# Nanobody designs against TRAF3-interacting protein 1

Target, TRAF3-interacting protein 1 from Neoptera: MTDEVRPEVIKKTQDLLGKYFKKPPLTEKLLRKPPFRFLHDIITAIIKETGFLKGLFTDEELNSDNIKDKEGKLAFLTKLIDVVKLISGANLTVRASKIVSGQEPTKTNELLQAIGKALDKK

Starting nanobody (numbered sequentially, not by an antibody scheme): QVQLQESGGGLVQAGGSLRLSCAASGSISSLNWLGWYRQAPGKQRELVAVIANGIPYYADSVKGRFTISRDNAKNTVYLQMDSLRPEDTAVYYCNAYRYSDPSRQYWGQGTQVTVSS

This is the structural model for those sequences.
Amino acid sequence: MTDEVRPEVIKKTQDLLGKYFKKPPLTEKLLRKPPFRFLHDIITAIIKETGFLKGLFTDEELNSDNIKDKEGKLAFLTKLIDVVKLISGANLTVRASKIVSGQEPTKTNELLQAIGKALDKK
Amino acid sequence: QVQLQESGGGLVQAGGSLRLSCAASGSISSLNWLGWYRQAPGKQRELVAVIANGIPYYADSVKGRFTISRDNAKNTVYLQMDSLRPEDTAVYYCNAYRYSDPSRQYWGQGTQVTVSS
């Protein structure tokens, strides 16, 4: 068993999402262990560039300076995961607590891929 | 502490309509997740509609047929279900929480919806 993200998973995430925004760059390093700020930057970029998920978060939640503690990160991610499950139909097993602790990065990549697939259907 | 009570379920023929209500014992104005789940026999509970921060979202299987809404003055969440199909047969549960405290979620007891062909 390994907690490492295989290169084909990283490539798939890049292919599904990379066409929708220029920043943040979807580097292999960041996708192997995505920090909260990286994920937050992705979501704000998607909302700005595509309108997808517009209105899901308040202006305060879209400012990463307002989300510094664990509780705020969990709240943001729980809402994101639940809505992405709903609109994508994906059977995601990712948990917000694992994302915040940097664990199970393959499952975090699966969340990002589900967002990309939902964007493709839009 | 908020308690949720669903009502409005019943038996209806395919193509018919039902309106589910979820009455809360306290104010729902501070709750940012107000959702309806359903569970058919032998299946996992699935989210069908939610109001998240005032924005409604729907599962593909119900989009265009179901409408979620809320009335803060009555502390009530609604699910209008139109063009019902036999596959919509399930127990429907109301769920709510404040996203700043996602570990404290409120659930109703469920209301049965049965759609006959």

All complexes here are computed models, and the binding outcomes drawn from them are predictions rather than measurements.

## The CDR loops and the target's helical surface

As a result of N53G in the binder's CDR2, predicted affinity stays about the same. The nanobody has no reliable placement on the target with either Asn53 or Gly53, so there are no contacts to compare. The starting sequence remains the best design so far.

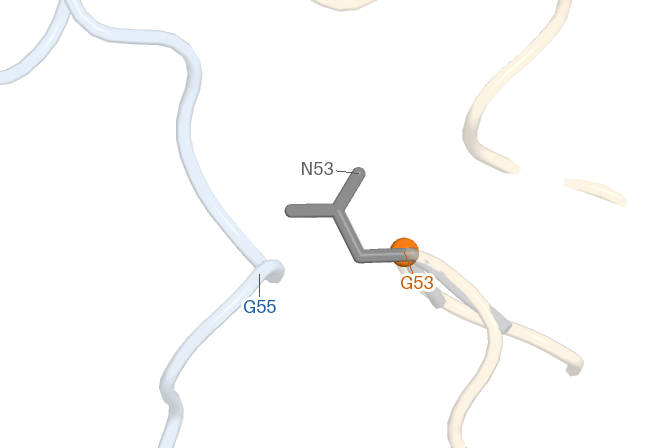
N53G near target Gly55, with the old binder laid onto the new pose, the old side chain in gray, the new residue in orange and the target in blue. The close-ups each come from a single predicted structure, whose polar contacts are dashed; a bond that most other predictions lack is treated as absent in the text.

If W33N in CDR1 is tested, it should come out ahead of the starting design. The binder now settles into a defined position, with its Asn33 hydrogen-bonding to Asp82 on a target helix. An amide can donate a hydrogen bond to a carboxylate, which may give the binder a foothold. W33N is carried forward.

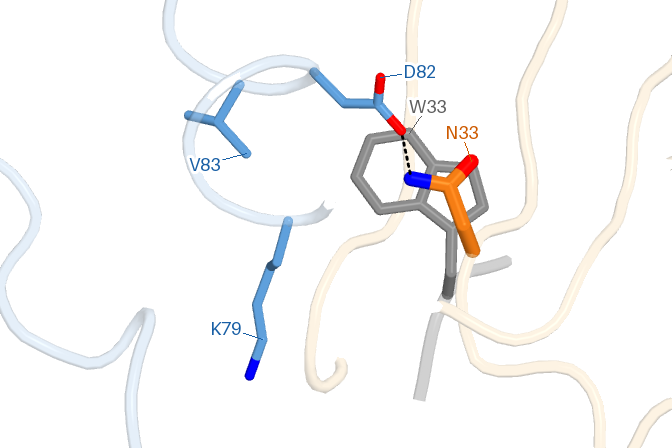
W33N with target Lys79, Asp82 and Val83.

The N33D variant is predicted to bind worse than the best design so far and is dropped. Binder Asn33 bonds to target Asp82, whereas with Asp33 the placement becomes uncertain again. Aspartate has nearly the same shape, so the likely cause is chemical: it loses the donor group and brings a negative charge up to another.

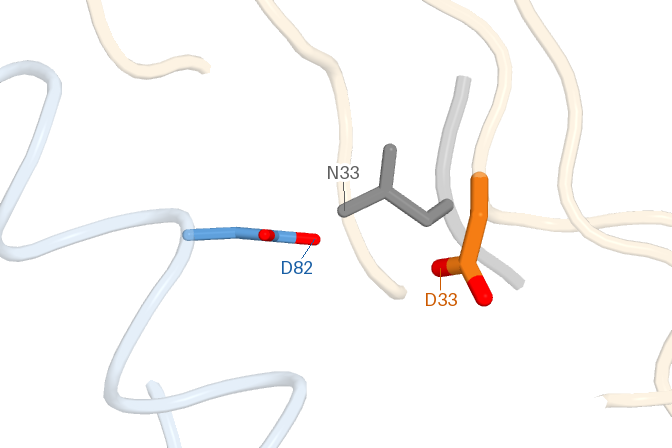
N33D laid onto the earlier design's pose, beside target Asp82.

The binder is altered by Y99S in CDR3, and its modelled grip tightens. Tyr99 lies against target Ala75, Thr78 and Lys79, while the smaller Ser99 touches and hydrogen-bonds to target Glu61. Binder Asn33 gains a hydrogen bond to target Lys79, binder Tyr37 gains one to Asp82, and binder Ala52 meets Leu56. Binder Val50, Asn53 and Tyr57 give up packing on target Leu86, Leu56 and Ile87, respectively. Removing the ring seems to let the whole interface reseat. Y99S is kept.

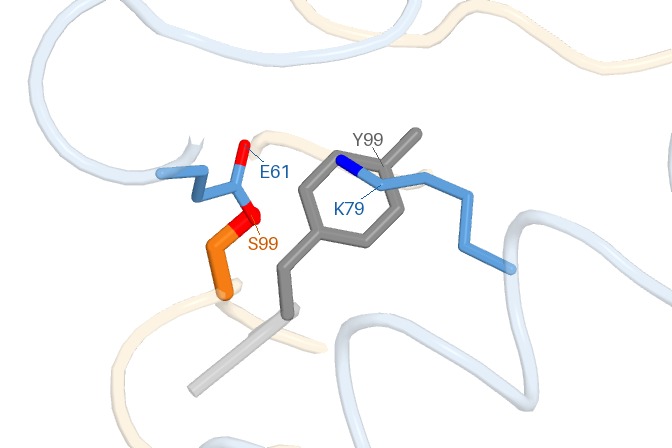
Y99S with target Glu61 and Lys79, the old binder laid onto the new pose.

## CDR2 and the target loop from Leu53 to Thr58

Set against the best design so far, Y57F is computed to be worse. Binder Tyr57 hydrogen-bonds to the backbone of target Lys54 and Leu56 and rests against Leu56 and Val83. Phe57 retains only the packing on Leu56. The two side chains differ by a hydroxyl, which probably helps hold the ring between the target's loop and helix. Tyr57 stays.

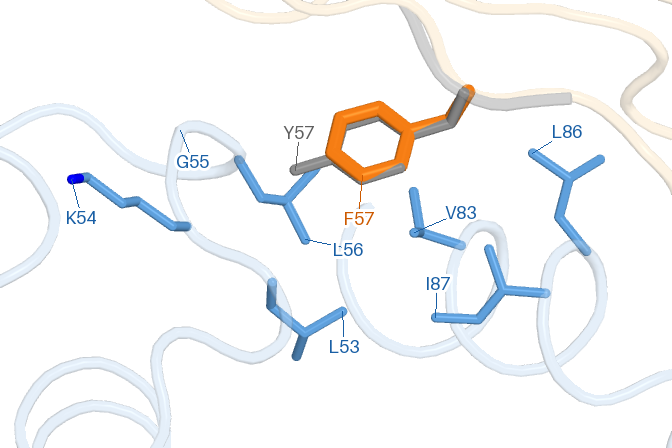
Y57F with target Lys54, Leu56, Val83 and their neighbors.

As a result of N33Q+Y57L+D101K+P102Y, predicted affinity falls sharply, and no dependable complex emerges. In the parent, binder Asn33 bonds to target Lys79, binder Tyr57 holds the target loop and binder Pro102 rests on Ala75, while binder Asp101 has no lasting partner. Losing the ring and hydroxyl at 57 is a plausible cost, but the mutations cannot be judged separately. None is kept.

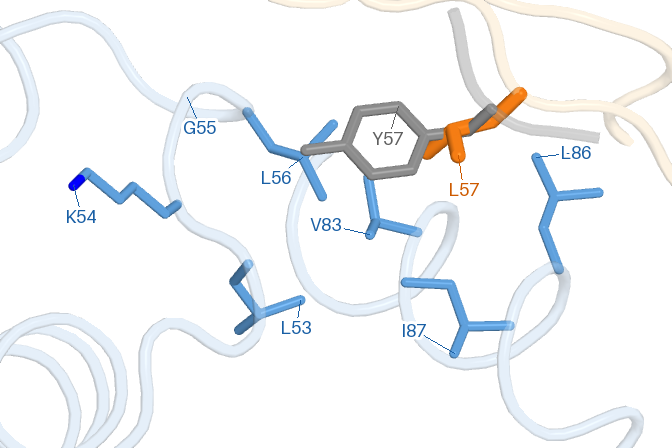
Y57L with target Leu56, Val83, Leu86, Ile87 and nearby loop residues.

If N53Q is tested, it should fall behind the best design so far. Binder Asn53 hydrogen-bonds to the backbone of target Leu56 and sits against Thr58; with Gln53, the binder's position is unresolved. The amide is the same, so the extra methylene may carry it past its partner. The earlier neutral result for glycine comes from a binder with no defined contact to lose.

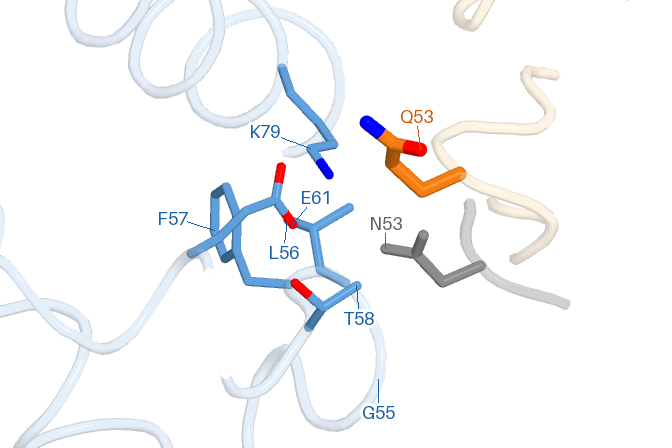
N53Q with target Gly55, Leu56, Phe57 and Thr58.

The N33W+I55T+Y57W+Y97R variant is a keeper, predicted to bind far better. Binder Trp33 trades the hydrogen bond to target Lys79 for packing across Lys79, Asp82 and Val83. Binder Thr55 keeps isoleucine's contact with target Gly55 and adds a hydrogen bond to its backbone. Binder Trp57 gives up tyrosine's backbone bonds but spreads over target Leu53, Lys54, Leu56, Val83 and Ile87, a mostly nonpolar patch suited to an indole. Where binder Tyr97 only grazes target Lys79, Arg97 forms a salt bridge with Asp82.

Elsewhere, binder Ser99 and Pro102 gain packing on target Lys79 and Thr78, binder Tyr37 and Leu47 leave Asp82, and binder Ala52 eases off Leu56. No single mutation can take the credit, though the return of Trp33 suggests that its value depends on its neighbors. All four are carried forward.

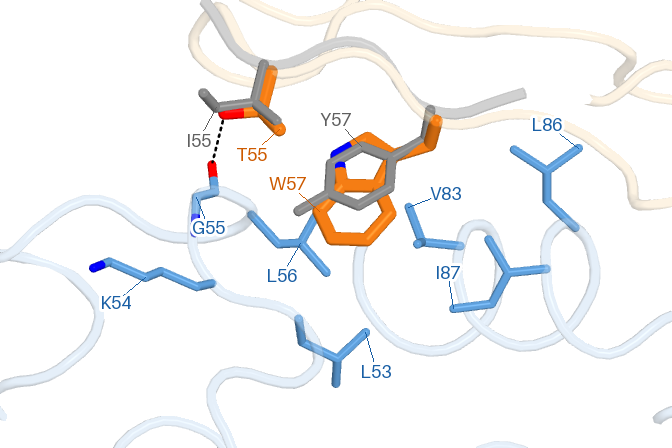
Y57W and I55T with target Leu53 to Leu56, Val83, Leu86 and Ile87.

## The rim and center of the contact surface

The binder is altered by A52P+A59G+R97V+S100D, and its predicted grip loosens greatly, leaving no trustworthy placement. Beforehand, binder Ala52, Ala59 and Ser100 only brush the target, at Gly55 and Leu56, at Leu86, and at Glu71 and Ala75, respectively. Valine cannot reproduce the salt bridge from binder Arg97 to target Asp82, and proline and glycine may disturb the CDR2 backbone. Any of these could contribute, and the set is discarded.

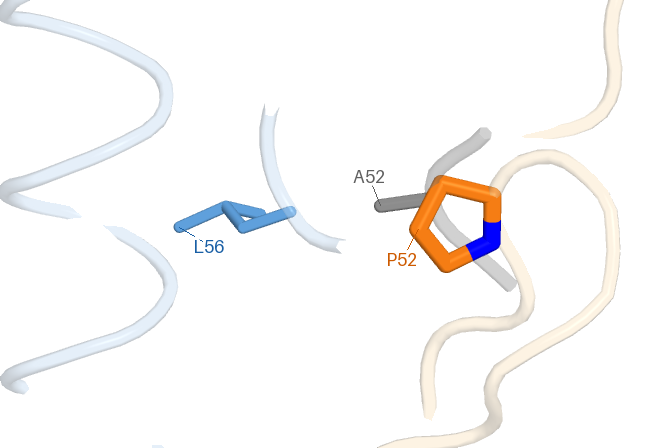
A52P laid onto the earlier design's pose, near target Leu56.

Compared with the best design so far, N32D in CDR1 is computed to be better. Neither Asn32 nor Asp32 makes a persistent contact with the target, although binder Asn53 gains a hydrogen bond to the backbone of target Gly55. The effect may be indirect, as the contacts at position 32 do not explain it. N32D is kept.

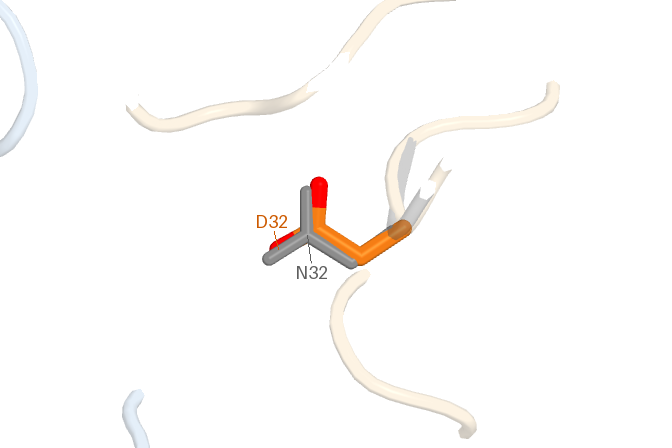
N32D, with no target residue close enough to be drawn.

As a result of T55P, predicted affinity drops steeply. Binder Thr55 lies against target Gly55 and hydrogen-bonds to its backbone, but the proline variant finds no clear position on the target. Proline has neither a hydroxyl nor a backbone NH, and its ring restricts the chain, so it may both remove the bond and distort the CDR2 turn. Thr55 stays.

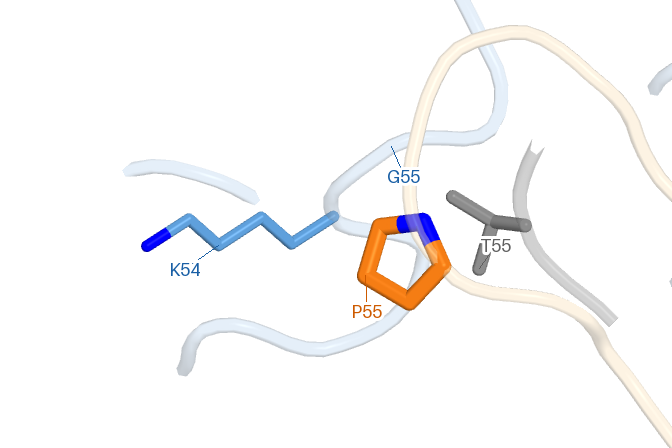
T55P with target Lys54 and Gly55.

If W33L+A52T+W57V+Y58S is tested, it should come out far behind the best design so far. Binder Leu33 merely skims target Thr78 and Asp82, in place of tryptophan's broad contact with the helix. Binder Val57 reaches target Leu56, Leu86 and Ile87 but no longer Leu53, Lys54 or Val83. Binder Thr52 gains packing and a hydrogen bond with target Lys79, while binder position 58 remains marginal.

The shift also brings binder Asp32 near the like-charged target Glu61 and costs CDR3 packing on target Lys79 and Ala75. New contacts from binder Val50 to target Leu86 and binder Thr55 to target Leu56 do not compensate. Losing both indoles is a likely cause, though this design does not isolate it.

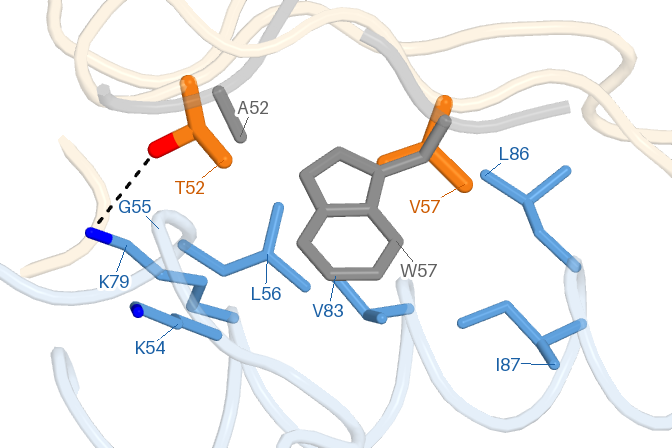
W57V and A52T with target Leu56, Lys79, Val83, Leu86 and Ile87.

The S100N variant is expected to bind worse and is set aside. Binder Ser100 lightly touches target Ala75, and Asn100 holds no consistent contact. A small residue may fit this edge of CDR3 more easily, but so minor a change in contacts does not account for the result.

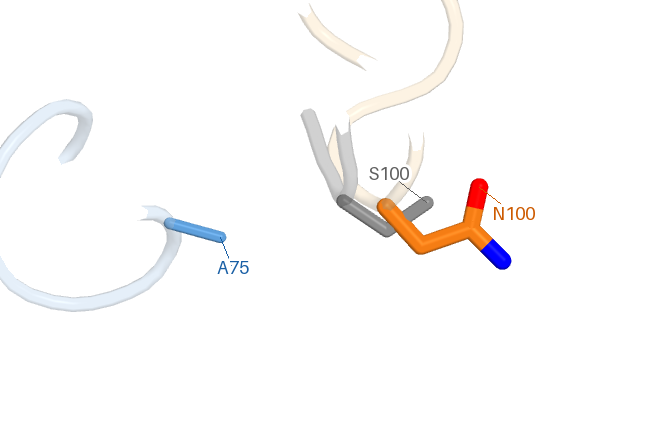
S100N beside target Ala75.

The binder is altered by V50E, and its modelled hold weakens severely. Binder Val50 sits at the fringe of target Leu86, and with Glu50 the complex is no longer well defined. Despite the light contact, a charge here would probably be partly shielded from water beside a nonpolar side chain, which is costly. Val50 is retained.

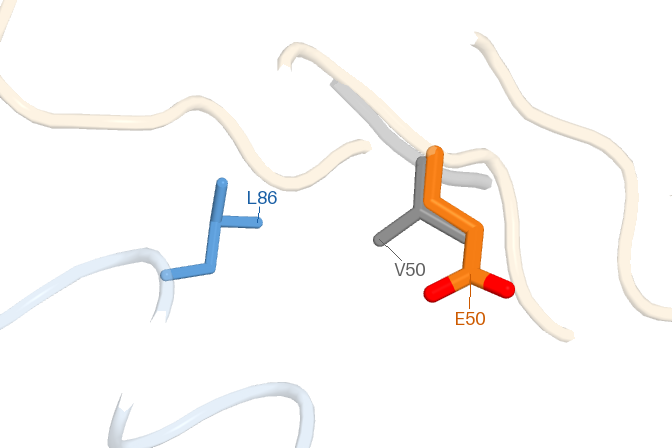
V50E laid onto the earlier design's pose, near target Leu86.

## Around target Lys79, Asp82 and Val83

Relative to the best design so far, R97N is computed to be far worse. The salt bridge from binder Arg97 to target Asp82 disappears, and the short, neutral Asn97 finds no regular partner. Binder Ser99 and Pro102 lose their packing on target Lys79 and Thr78, and binder Asn53 loses its bond to Gly55. This single mutation suggests that arginine's reach and charge help position both CDR3 and CDR2.

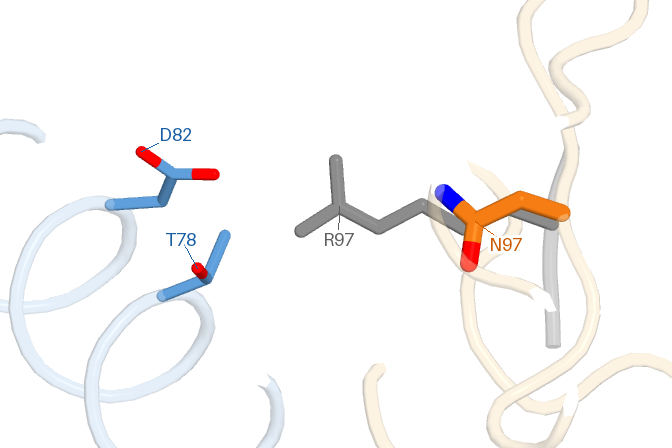
R97N with target Thr78 and Asp82.

As a result of A52L, predicted affinity decreases by a wide margin. Binder Ala52 just reaches target Gly55 and Leu56, whereas Leu52 presses on target Lys79. Binder Trp33 loses its packing on Lys79 and Val83, and binder Asn53 loses its bond to target Gly55, although binder Trp57 now touches that glycine. The larger side chain appears to make its contact at the expense of Trp33, and Ala52 stays.

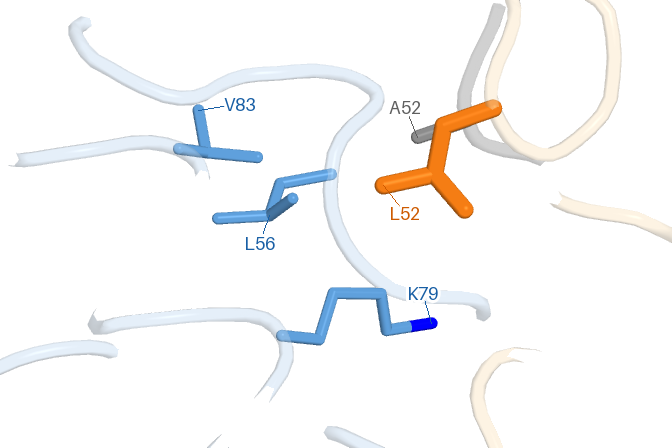
A52L with target Leu56, Lys79 and Val83.

If W57L is tested, it should trail the best design so far by a long way. Like valine before it, binder Leu57 contacts target Leu56, Leu86 and Ile87 but misses Leu53, Lys54 and Val83. Binder Asn53 picks up contacts with target Leu56 and Phe57, but binder Thr55, Ser99 and Pro102 lose packing, and binder Asp32 approaches target Glu61. Hydrophobicity alone seems insufficient to span this patch.

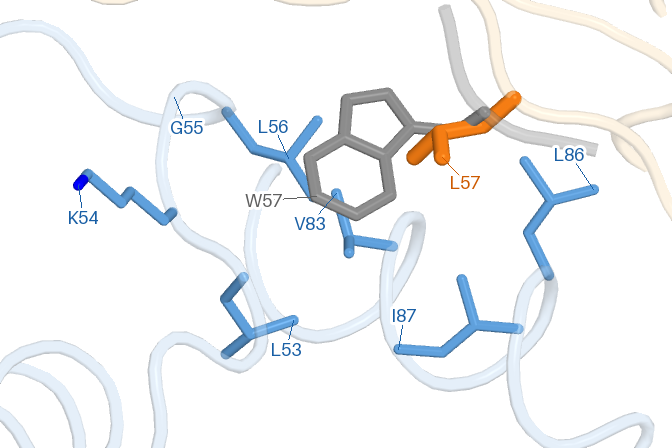
W57L with target Leu53 to Leu56, Val83, Leu86 and Ile87.

The W33Y+N53A+R97N+P102G variant is predicted to bind far worse, has no convincing placement and is dropped. The mutations replace binder Trp33 on the target helix, Asn53 at the target's Gly55 backbone, Arg97 at its Asp82, and Pro102 on its Ala75 and Thr78. R97N is already very damaging alone and could suffice, so little can be inferred about the other three.

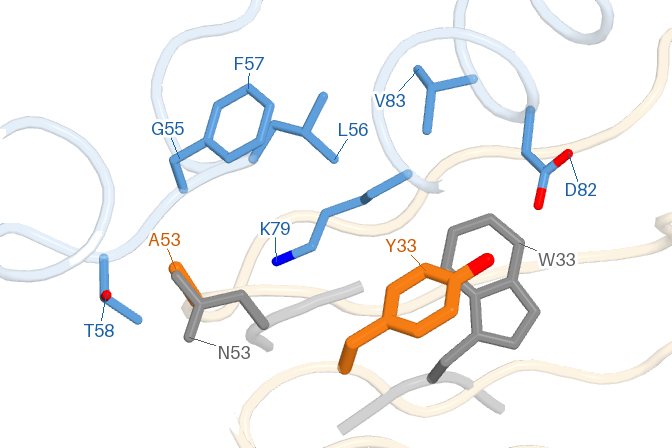
W33Y and N53A with target Gly55 to Thr58, Lys79, Asp82 and Val83.

## The whole interface

The best design overall is N32D+I55T+Y57W+Y97R+Y99S, with the original Trp33 restored. It is predicted to bind far better than the starting nanobody, and its interface is modelled with confidence.

Final sequence: QVQLQESGGGLVQAGGSLRLSCAASGSISSLDWLGWYRQAPGKQRELVAVIANGTPWYADSVKGRFTISRDNAKNTVYLQMDSLRPEDTAVYYCNARRSSDPSRQYWGQGTQVTVSS

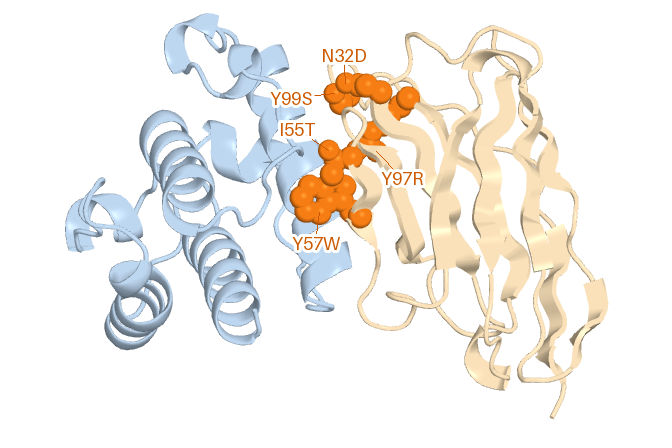
The final complex, with the target in pale blue, the binder in pale orange and side chains that differ from the start as orange spheres.

The predictions favor a binder that holds the target's loop and helical surface together. The clearest requirements are a broad aromatic side chain at binder position 57, where tryptophan spans target Leu53, Lys54, Leu56, Val83 and Ile87, and a long, positive one at 97, where arginine pairs with target Asp82. In that setting, binder Trp33 covers target Lys79, Asp82 and Val83, though its benefit is never isolated.

Around this core, the models favor short polar residues at binder positions 53 and 55 for bonding to the target's Gly55 backbone, a small Ser99 by target Lys79, and Asp32 for reasons that remain unclear. Binder Pro102 rests on target Ala75 and Thr78. The binder's framework adds Leu47 against target Leu86 and a salt bridge from Asp60 to target Lys121.

The predictions argue against acidic residues at binder positions 33 and 50, extra bulk at 52, longer side chains at 53 and 100, proline at 55, a smaller aliphatic residue at 57 and a short neutral one at 97.